Engineer: The target is the protein-export protein SecB from Rhodospirillaceae: MSEPTNAAGGGQEQPPLVINFQYARDVSFEAPHAPGIYMEMRSAPEISVNVDVQAHPIDEGRGLYEVRLKLGAEGKLGEKVAFIAELDYGAAVTVNASEDHRYPLLLVEAPRHMFPFARNILADMTRDGGFPPIVLQPIDFVALFRQRVQAAQQAKQAAGTPPAGGGNGGAA

The starting binder is a nanobody: QVQLVESGGGLVQVGGSLRLSCVVSGSIFSSYLTGWYRQAPGKRREMVADIIVTDLIEYAGSVKGRFTISRDNAKKTSYLQMNNVKPEDTGVYYCRLSGREDYWGQGTQVTVSS

Where does it sit?

Analyst: On the target's helices around Asp100, His101, Pro104, Arg112 and Phe145, and its loops around Pro16 and Ser98. Numbering runs sequentially along each chain. The binder's CDR1 rests against Pro16, CDR2 covers a largely hydrophobic helical patch, and CDR3 makes polar contacts with the target's Ser98, Asp100 and His101. Every structure and change in binding here is predicted, not measured.

Engineer: Call the running best the template. As a first step, is G26E/L97E worth pursuing for binding?

Analyst: No, it is predicted to bind far worse. Neither binder residue has a steady target contact beforehand, and the variant cannot be placed reliably. The contacts don't explain the loss.

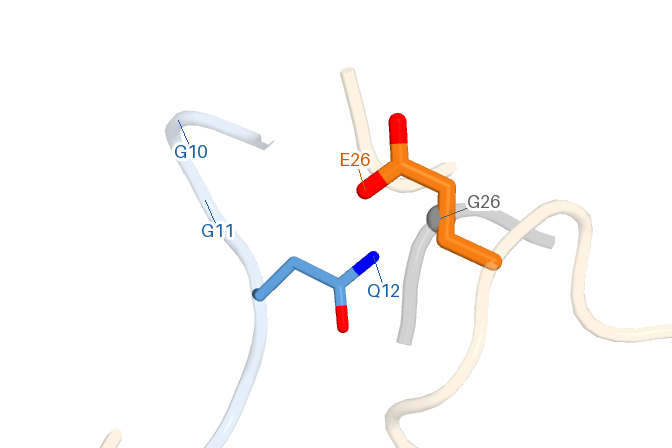
G26E is overlaid on the earlier pose near target Gly10, Gly11 and Gln12, with the old side chain gray, the new one orange and the target blue. Dashes in these pictures mark polar contacts in a single prediction; the text counts only contacts that most of the models share.

Engineer: Is S98V a gain-of-affinity mutation?

Analyst: No, on this template it sharply reduces predicted affinity. The binder's Ser98 hydrogen-bonds to the target's Ser98 and His101. Valine has no hydroxyl, which may matter in this setting, but there is no dependable pose to inspect.

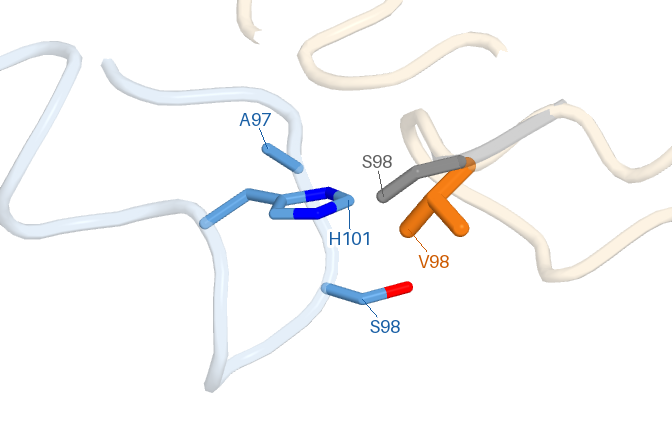
S98V is overlaid on the earlier pose beside target Ala97, Ser98 and His101.

Engineer: Would I52K hurt the binder's grip?

Analyst: Yes, here it is expected to weaken binding greatly. The binder's Ile52 lies against the target's His101 and Pro104. With lysine the placement becomes uncertain, so what the charged side chain does is unclear.

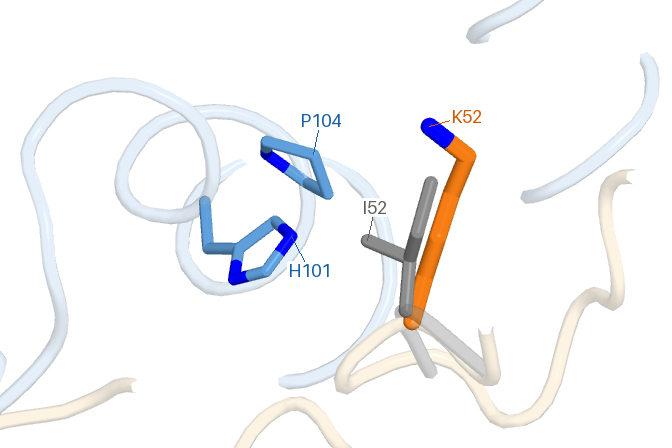
I52K is overlaid on the earlier pose beside target His101 and Pro104.

Engineer: Is binding enhanced by Y32I/I57V?

Analyst: No, predicted binding is much diminished. The binder's Tyr32 touches the target's Pro16, Leu105 and Glu109, while Ile57 only grazes target Arg146. No convincing pose emerges. Losing the broad aromatic ring is a plausible cause, though the mutations aren't separated.

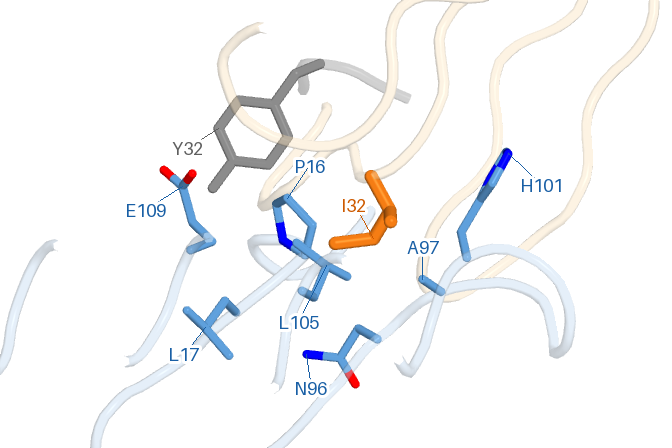
Y32I is overlaid on the earlier pose near target Pro16, Leu105 and Glu109.

Engineer: Is Y32A/L33M worth pursuing?

Analyst: No, it is predicted to bind worse. Alanine removes the same ring, and methionine replaces a leucine that meets the target's Pro16 and His101. The variant has no reliable placement, perhaps because the packing around Pro16 is disturbed.

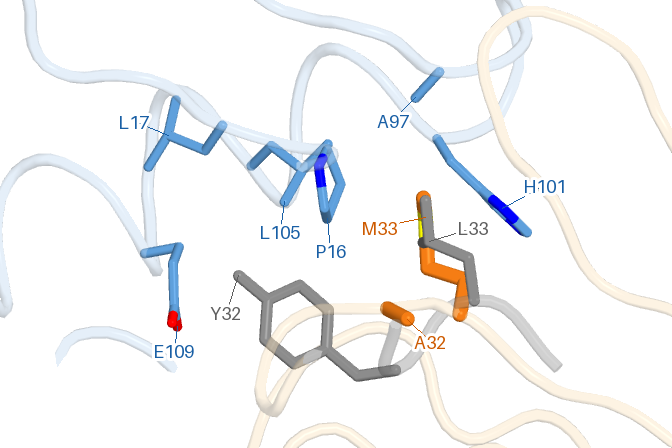
Y32A/L33M is shown with target Pro16, His101, Leu105 and Glu109.

Engineer: Does F29S/E101S bring a gain in affinity?

Analyst: Yes, predicted affinity improves, and this becomes the template. The binder's Phe29 has no stable contact, whereas Ser29 sits against the target's Pro15. Binder position 101 makes no steady contact either way. A smaller side chain may let CDR1 settle, or removing a negative charge may help; neither mutation can be credited alone.

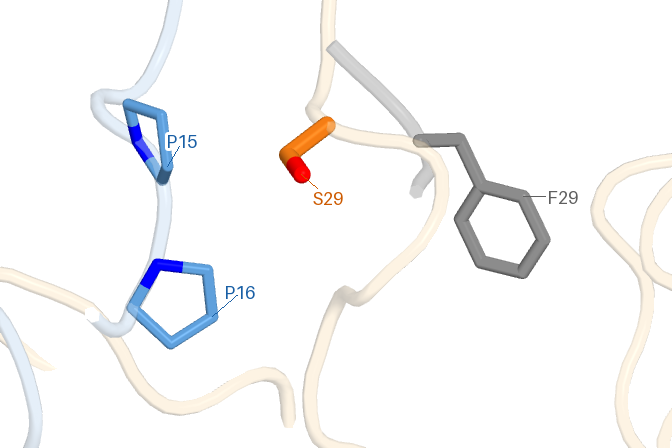
F29S is shown with target Pro15 and Pro16.

Engineer: On this template, would I52K hurt the grip?

Analyst: No, it is predicted to improve it, and it is carried forward. The binder's Lys52 keeps the packing against target His101 and Pro104 and adds a salt bridge to Asp100. Its hydrocarbon stem can stand in for isoleucine while its tip reaches the acid. The same mutation fares badly without F29S/E101S, so its value depends on the background.

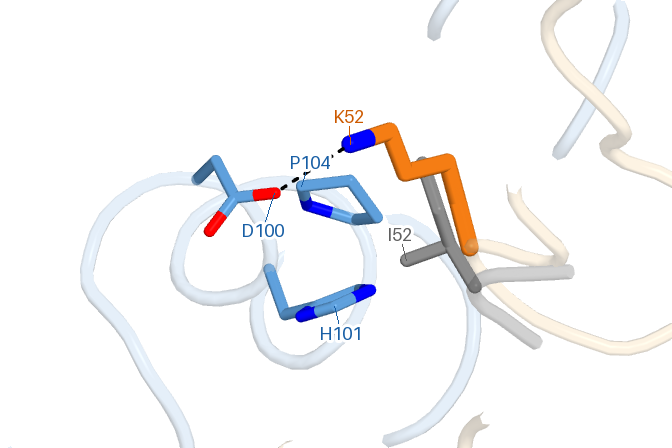
I52K is shown with target Asp100, His101 and Pro104, the old binder overlaid on the new pose.

Engineer: Is binding enhanced by I28T/S98V?

Analyst: Yes, enhanced in the prediction, and both join the template. The binder's Thr28 touches target Glu13, as isoleucine does. Val98 gives up hydrogen bonds to the target's Ser98 and His101 and packs against Ala97 and His101. Nonpolar packing may suffice here, but since S98V alone harms the starting design, either the new background accommodates it or I28T outweighs it.

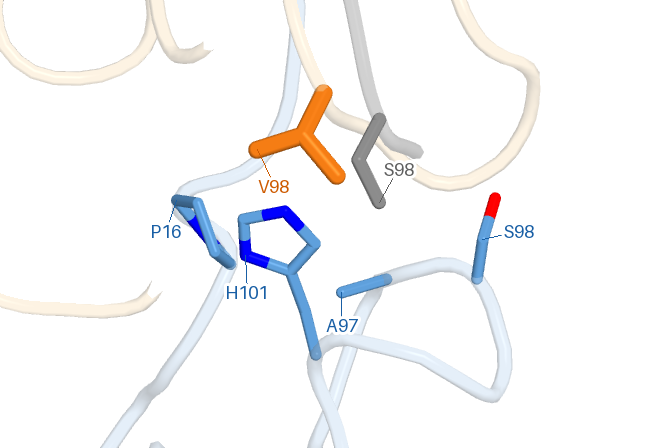
S98V is shown with target Pro16, Ala97, Ser98 and His101.

Engineer: Is the R96K/V98Y step worth pursuing?

Analyst: No, its computed binding is far worse. The binder's Arg96 forms a salt bridge with target Asp100, while Lys96 finds no steady partner. Tyr98 keeps target His101 but loses Ala97. The binder's Lys52 bridge also goes, as does its Asp102 hydrogen bond to target Ser98. Lysine's shorter reach or tyrosine's bulk could unsettle this network.

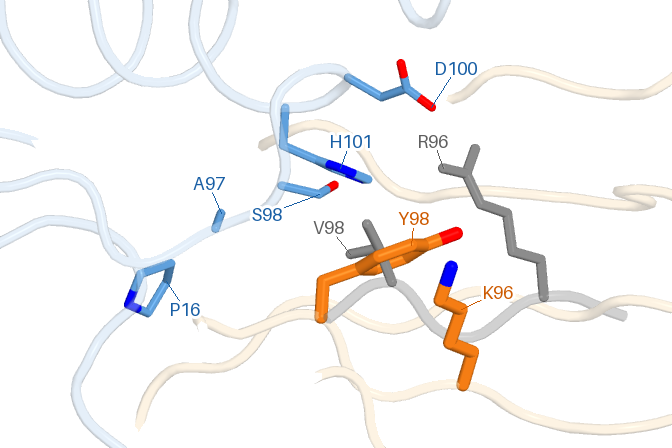
R96K/V98Y is shown with target Ala97, Ser98, Asp100 and His101.

Engineer: Is L56I a gain-of-affinity mutation?

Analyst: No, modelled affinity falls steeply. The binder's Leu56 spans the target's Pro104, Val142, Phe145 and Arg146, but isoleucine retains only Val142 and Phe145. The two are isomers, so shape is the likely issue: branching nearer the backbone seems to fit this patch poorly.

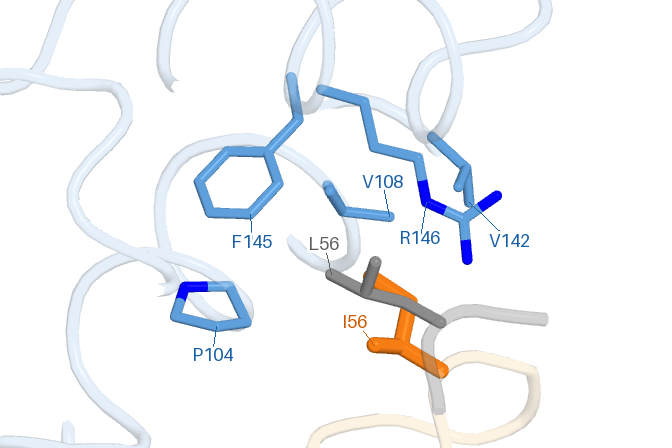
L56I is shown with target Pro104, Val142, Phe145 and Arg146.

Engineer: Would T28V hurt the grip?

Analyst: Yes, it is predicted to weaken binding severely. The binder's Thr28 lies against target Glu13, and swapping its hydroxyl for a methyl leaves no trustworthy pose. A polar group may suit that acidic neighbour, although isoleucine also makes the contact, so the size of the loss is unexplained.

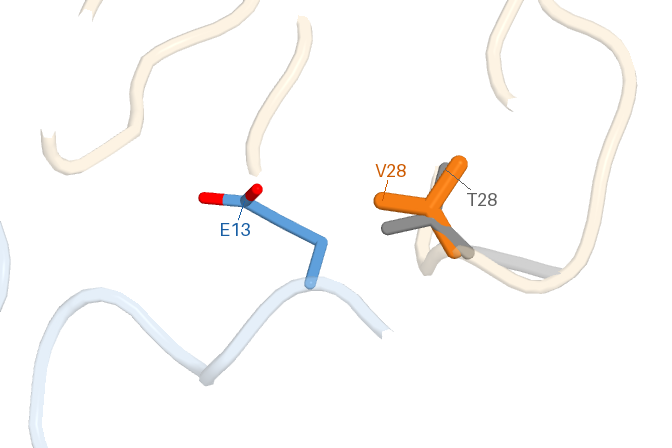
T28V is overlaid on the earlier pose beside target Glu13.

Engineer: Is binding enhanced by R100K?

Analyst: No, predicted binding is essentially unaltered, and the template keeps arginine. The binder's Arg100 both touches and hydrogen-bonds to target Asn96. Lysine preserves only the packing, which suggests that this hydrogen bond contributes little.

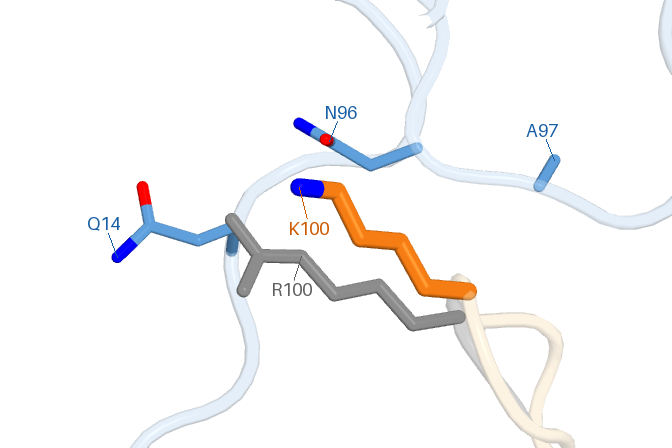
R100K is shown with target Gln14, Asn96 and Ala97.

Engineer: Is T34V/K52I worth pursuing?

Analyst: No, it is expected to bind far worse. The binder's Val34 loses threonine's contact with target His101. Ile52 still meets His101 and Pro104, but lacks the Asp100 salt bridge and the backbone hydrogen bond to His101. The binder's Leu56 also loses target Pro104 and Arg146. This agrees with the earlier benefit of Lys52, though T34V may share the blame.

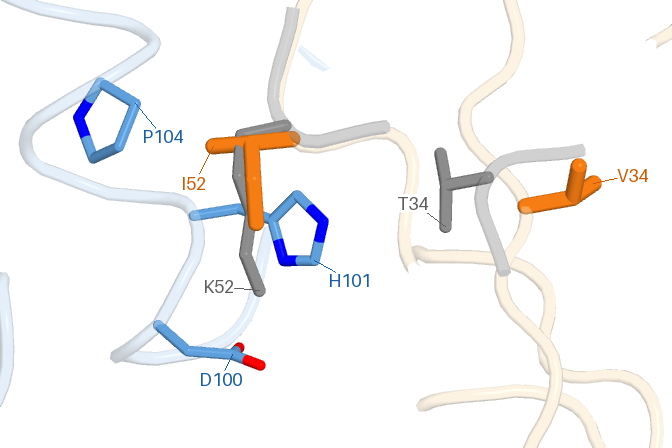
T34V/K52I is shown with target Asp100, His101 and Pro104.

Engineer: Does R96G/Y103H bring a gain in affinity?

Analyst: No, predicted affinity drops a long way. In the template, the binder's Arg96 pairs with target Asp100 and its Tyr103 hydrogen-bonds to target Glu13. Glycine cannot form that salt bridge, and histidine is shorter than tyrosine. Either could matter, but the variant's position is too uncertain to tell.

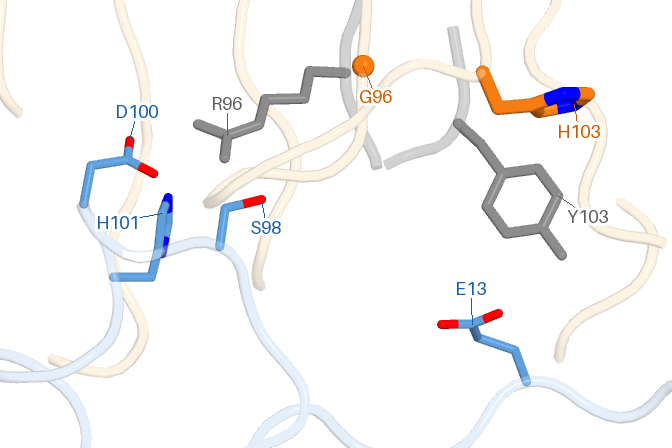
R96G/Y103H is overlaid on the earlier pose near target Glu13, Ser98, Asp100 and His101.

Engineer: Would V53L/L56F hurt the grip?

Analyst: Yes, the modelled grip is much weaker. The binder's Leu53 keeps the target's Pro104, Leu105 and Val108 and adds Glu109, while Phe56 holds Pro104 and Phe145 but loses Val142 and Arg146. The pose shifts: binder Arg100 gains a hydrogen bond to the backbone of target Arg62, and binder Asp102 loses its bond to target Ser98. The larger pair may be too bulky for the original fit.

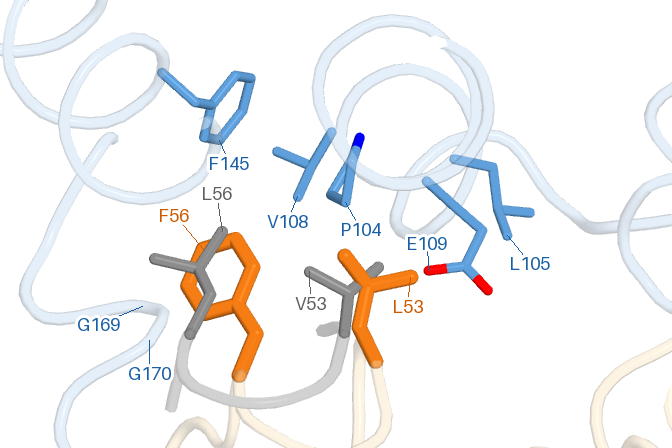
V53L/L56F is shown with target Pro104, Leu105, Val108, Glu109 and Phe145.

Engineer: Is binding enhanced by Y32D/I51N?

Analyst: No, it is predicted to be diminished. The binder's Tyr32 rests on the target's Pro15 and Pro16, and aspartate makes no lasting contact. Position 51 only brushes target His101 either way. The salt bridge from binder Asp55 to target Arg112 also disappears. Prolines generally suit an aromatic ring better than a small acid, though I51N may contribute.

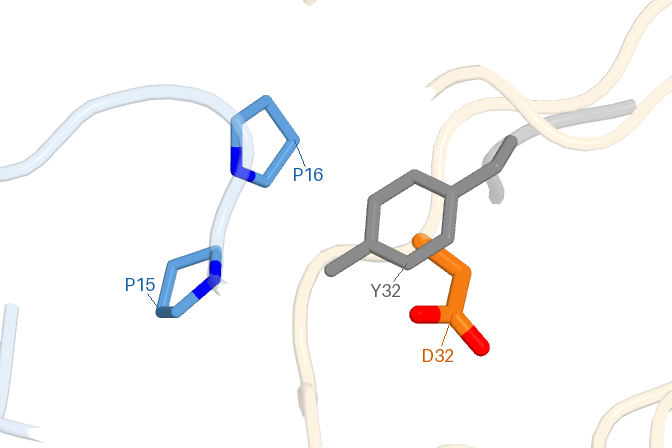
Y32D is shown with target Pro15 and Pro16.

Engineer: Is I51Y worth pursuing?

Analyst: No, its predicted binding is worse. The binder's Tyr51 gains a backbone hydrogen bond to target His101, but Leu56 loses the target's Pro104 and Arg146. The large ring may nudge CDR2, costing more in packing than the bond returns.

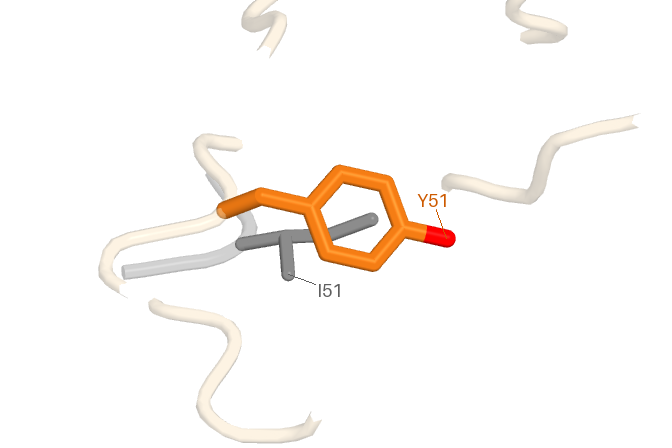
I51Y is shown with no target residue close enough to draw.

Engineer: Does T34Y/K52S bring a gain in affinity?

Analyst: No, it greatly reduces computed affinity. The binder's Thr34 and Lys52 both touch target His101, and the variant has no credible pose. Serine cannot replace the salt bridge to Asp100, and tyrosine may crowd His101, but their effects aren't separable.

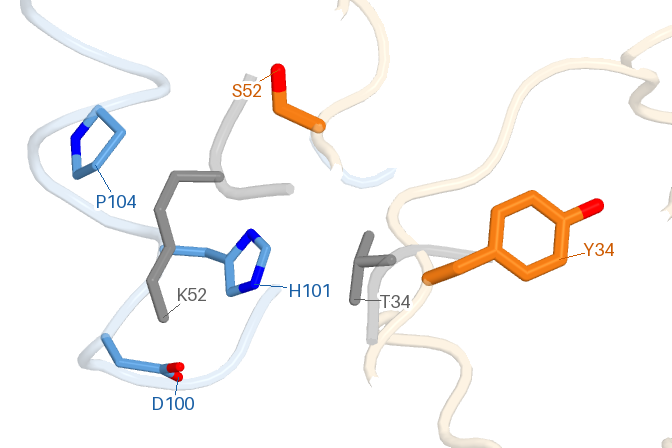
T34Y/K52S is overlaid on the earlier pose near target Asp100, His101 and Pro104.

Engineer: Which design comes out best overall?

Analyst: The one carrying I28T/F29S/I52K/S98V/E101S: QVQLVESGGGLVQVGGSLRLSCVVSGSTSSSYLTGWYRQAPGKRREMVADIKVTDLIEYAGSVKGRFTISRDNAKKTSYLQMNNVKPEDTGVYYCRLVGRSDYWGQGTQVTVSS

It is predicted to bind far better than the start, with moderate confidence in the modelled interface.

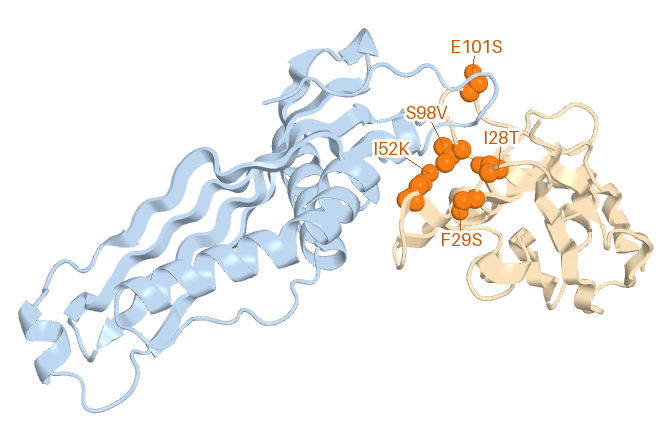
The whole final complex is shown with the target pale blue, the binder pale orange and the side chains that differ from the start as orange spheres.

Engineer: So what does this target want from a binder?

Analyst: The predictions favor long, positive side chains at binder positions 52 and 96, lysine and arginine respectively, both reaching target Asp100. Next door, target His101 is surrounded by the binder's Thr34, Asp50, Lys52 and Val98. The hydrophobic helical patch suits binder Val53 and especially Leu56, with Asp55 pairing with target Arg112 alongside. At the target's N-terminal loop, they favor the binder's aromatic Tyr32 against the prolines, and its Thr28 and Tyr103 beside Glu13.

They disfavor reshaping Leu56 or putting valine at binder position 28, along with variants that add bulk in CDR2, strip the Tyr32 ring or give up a bridge to Asp100. Conservative swaps can be costly, and an added contact can come with lost packing elsewhere. Lys52 and Val98 belong to the favored design despite faring badly in the starting one, so a rejected mutation can merit another look once the template changes.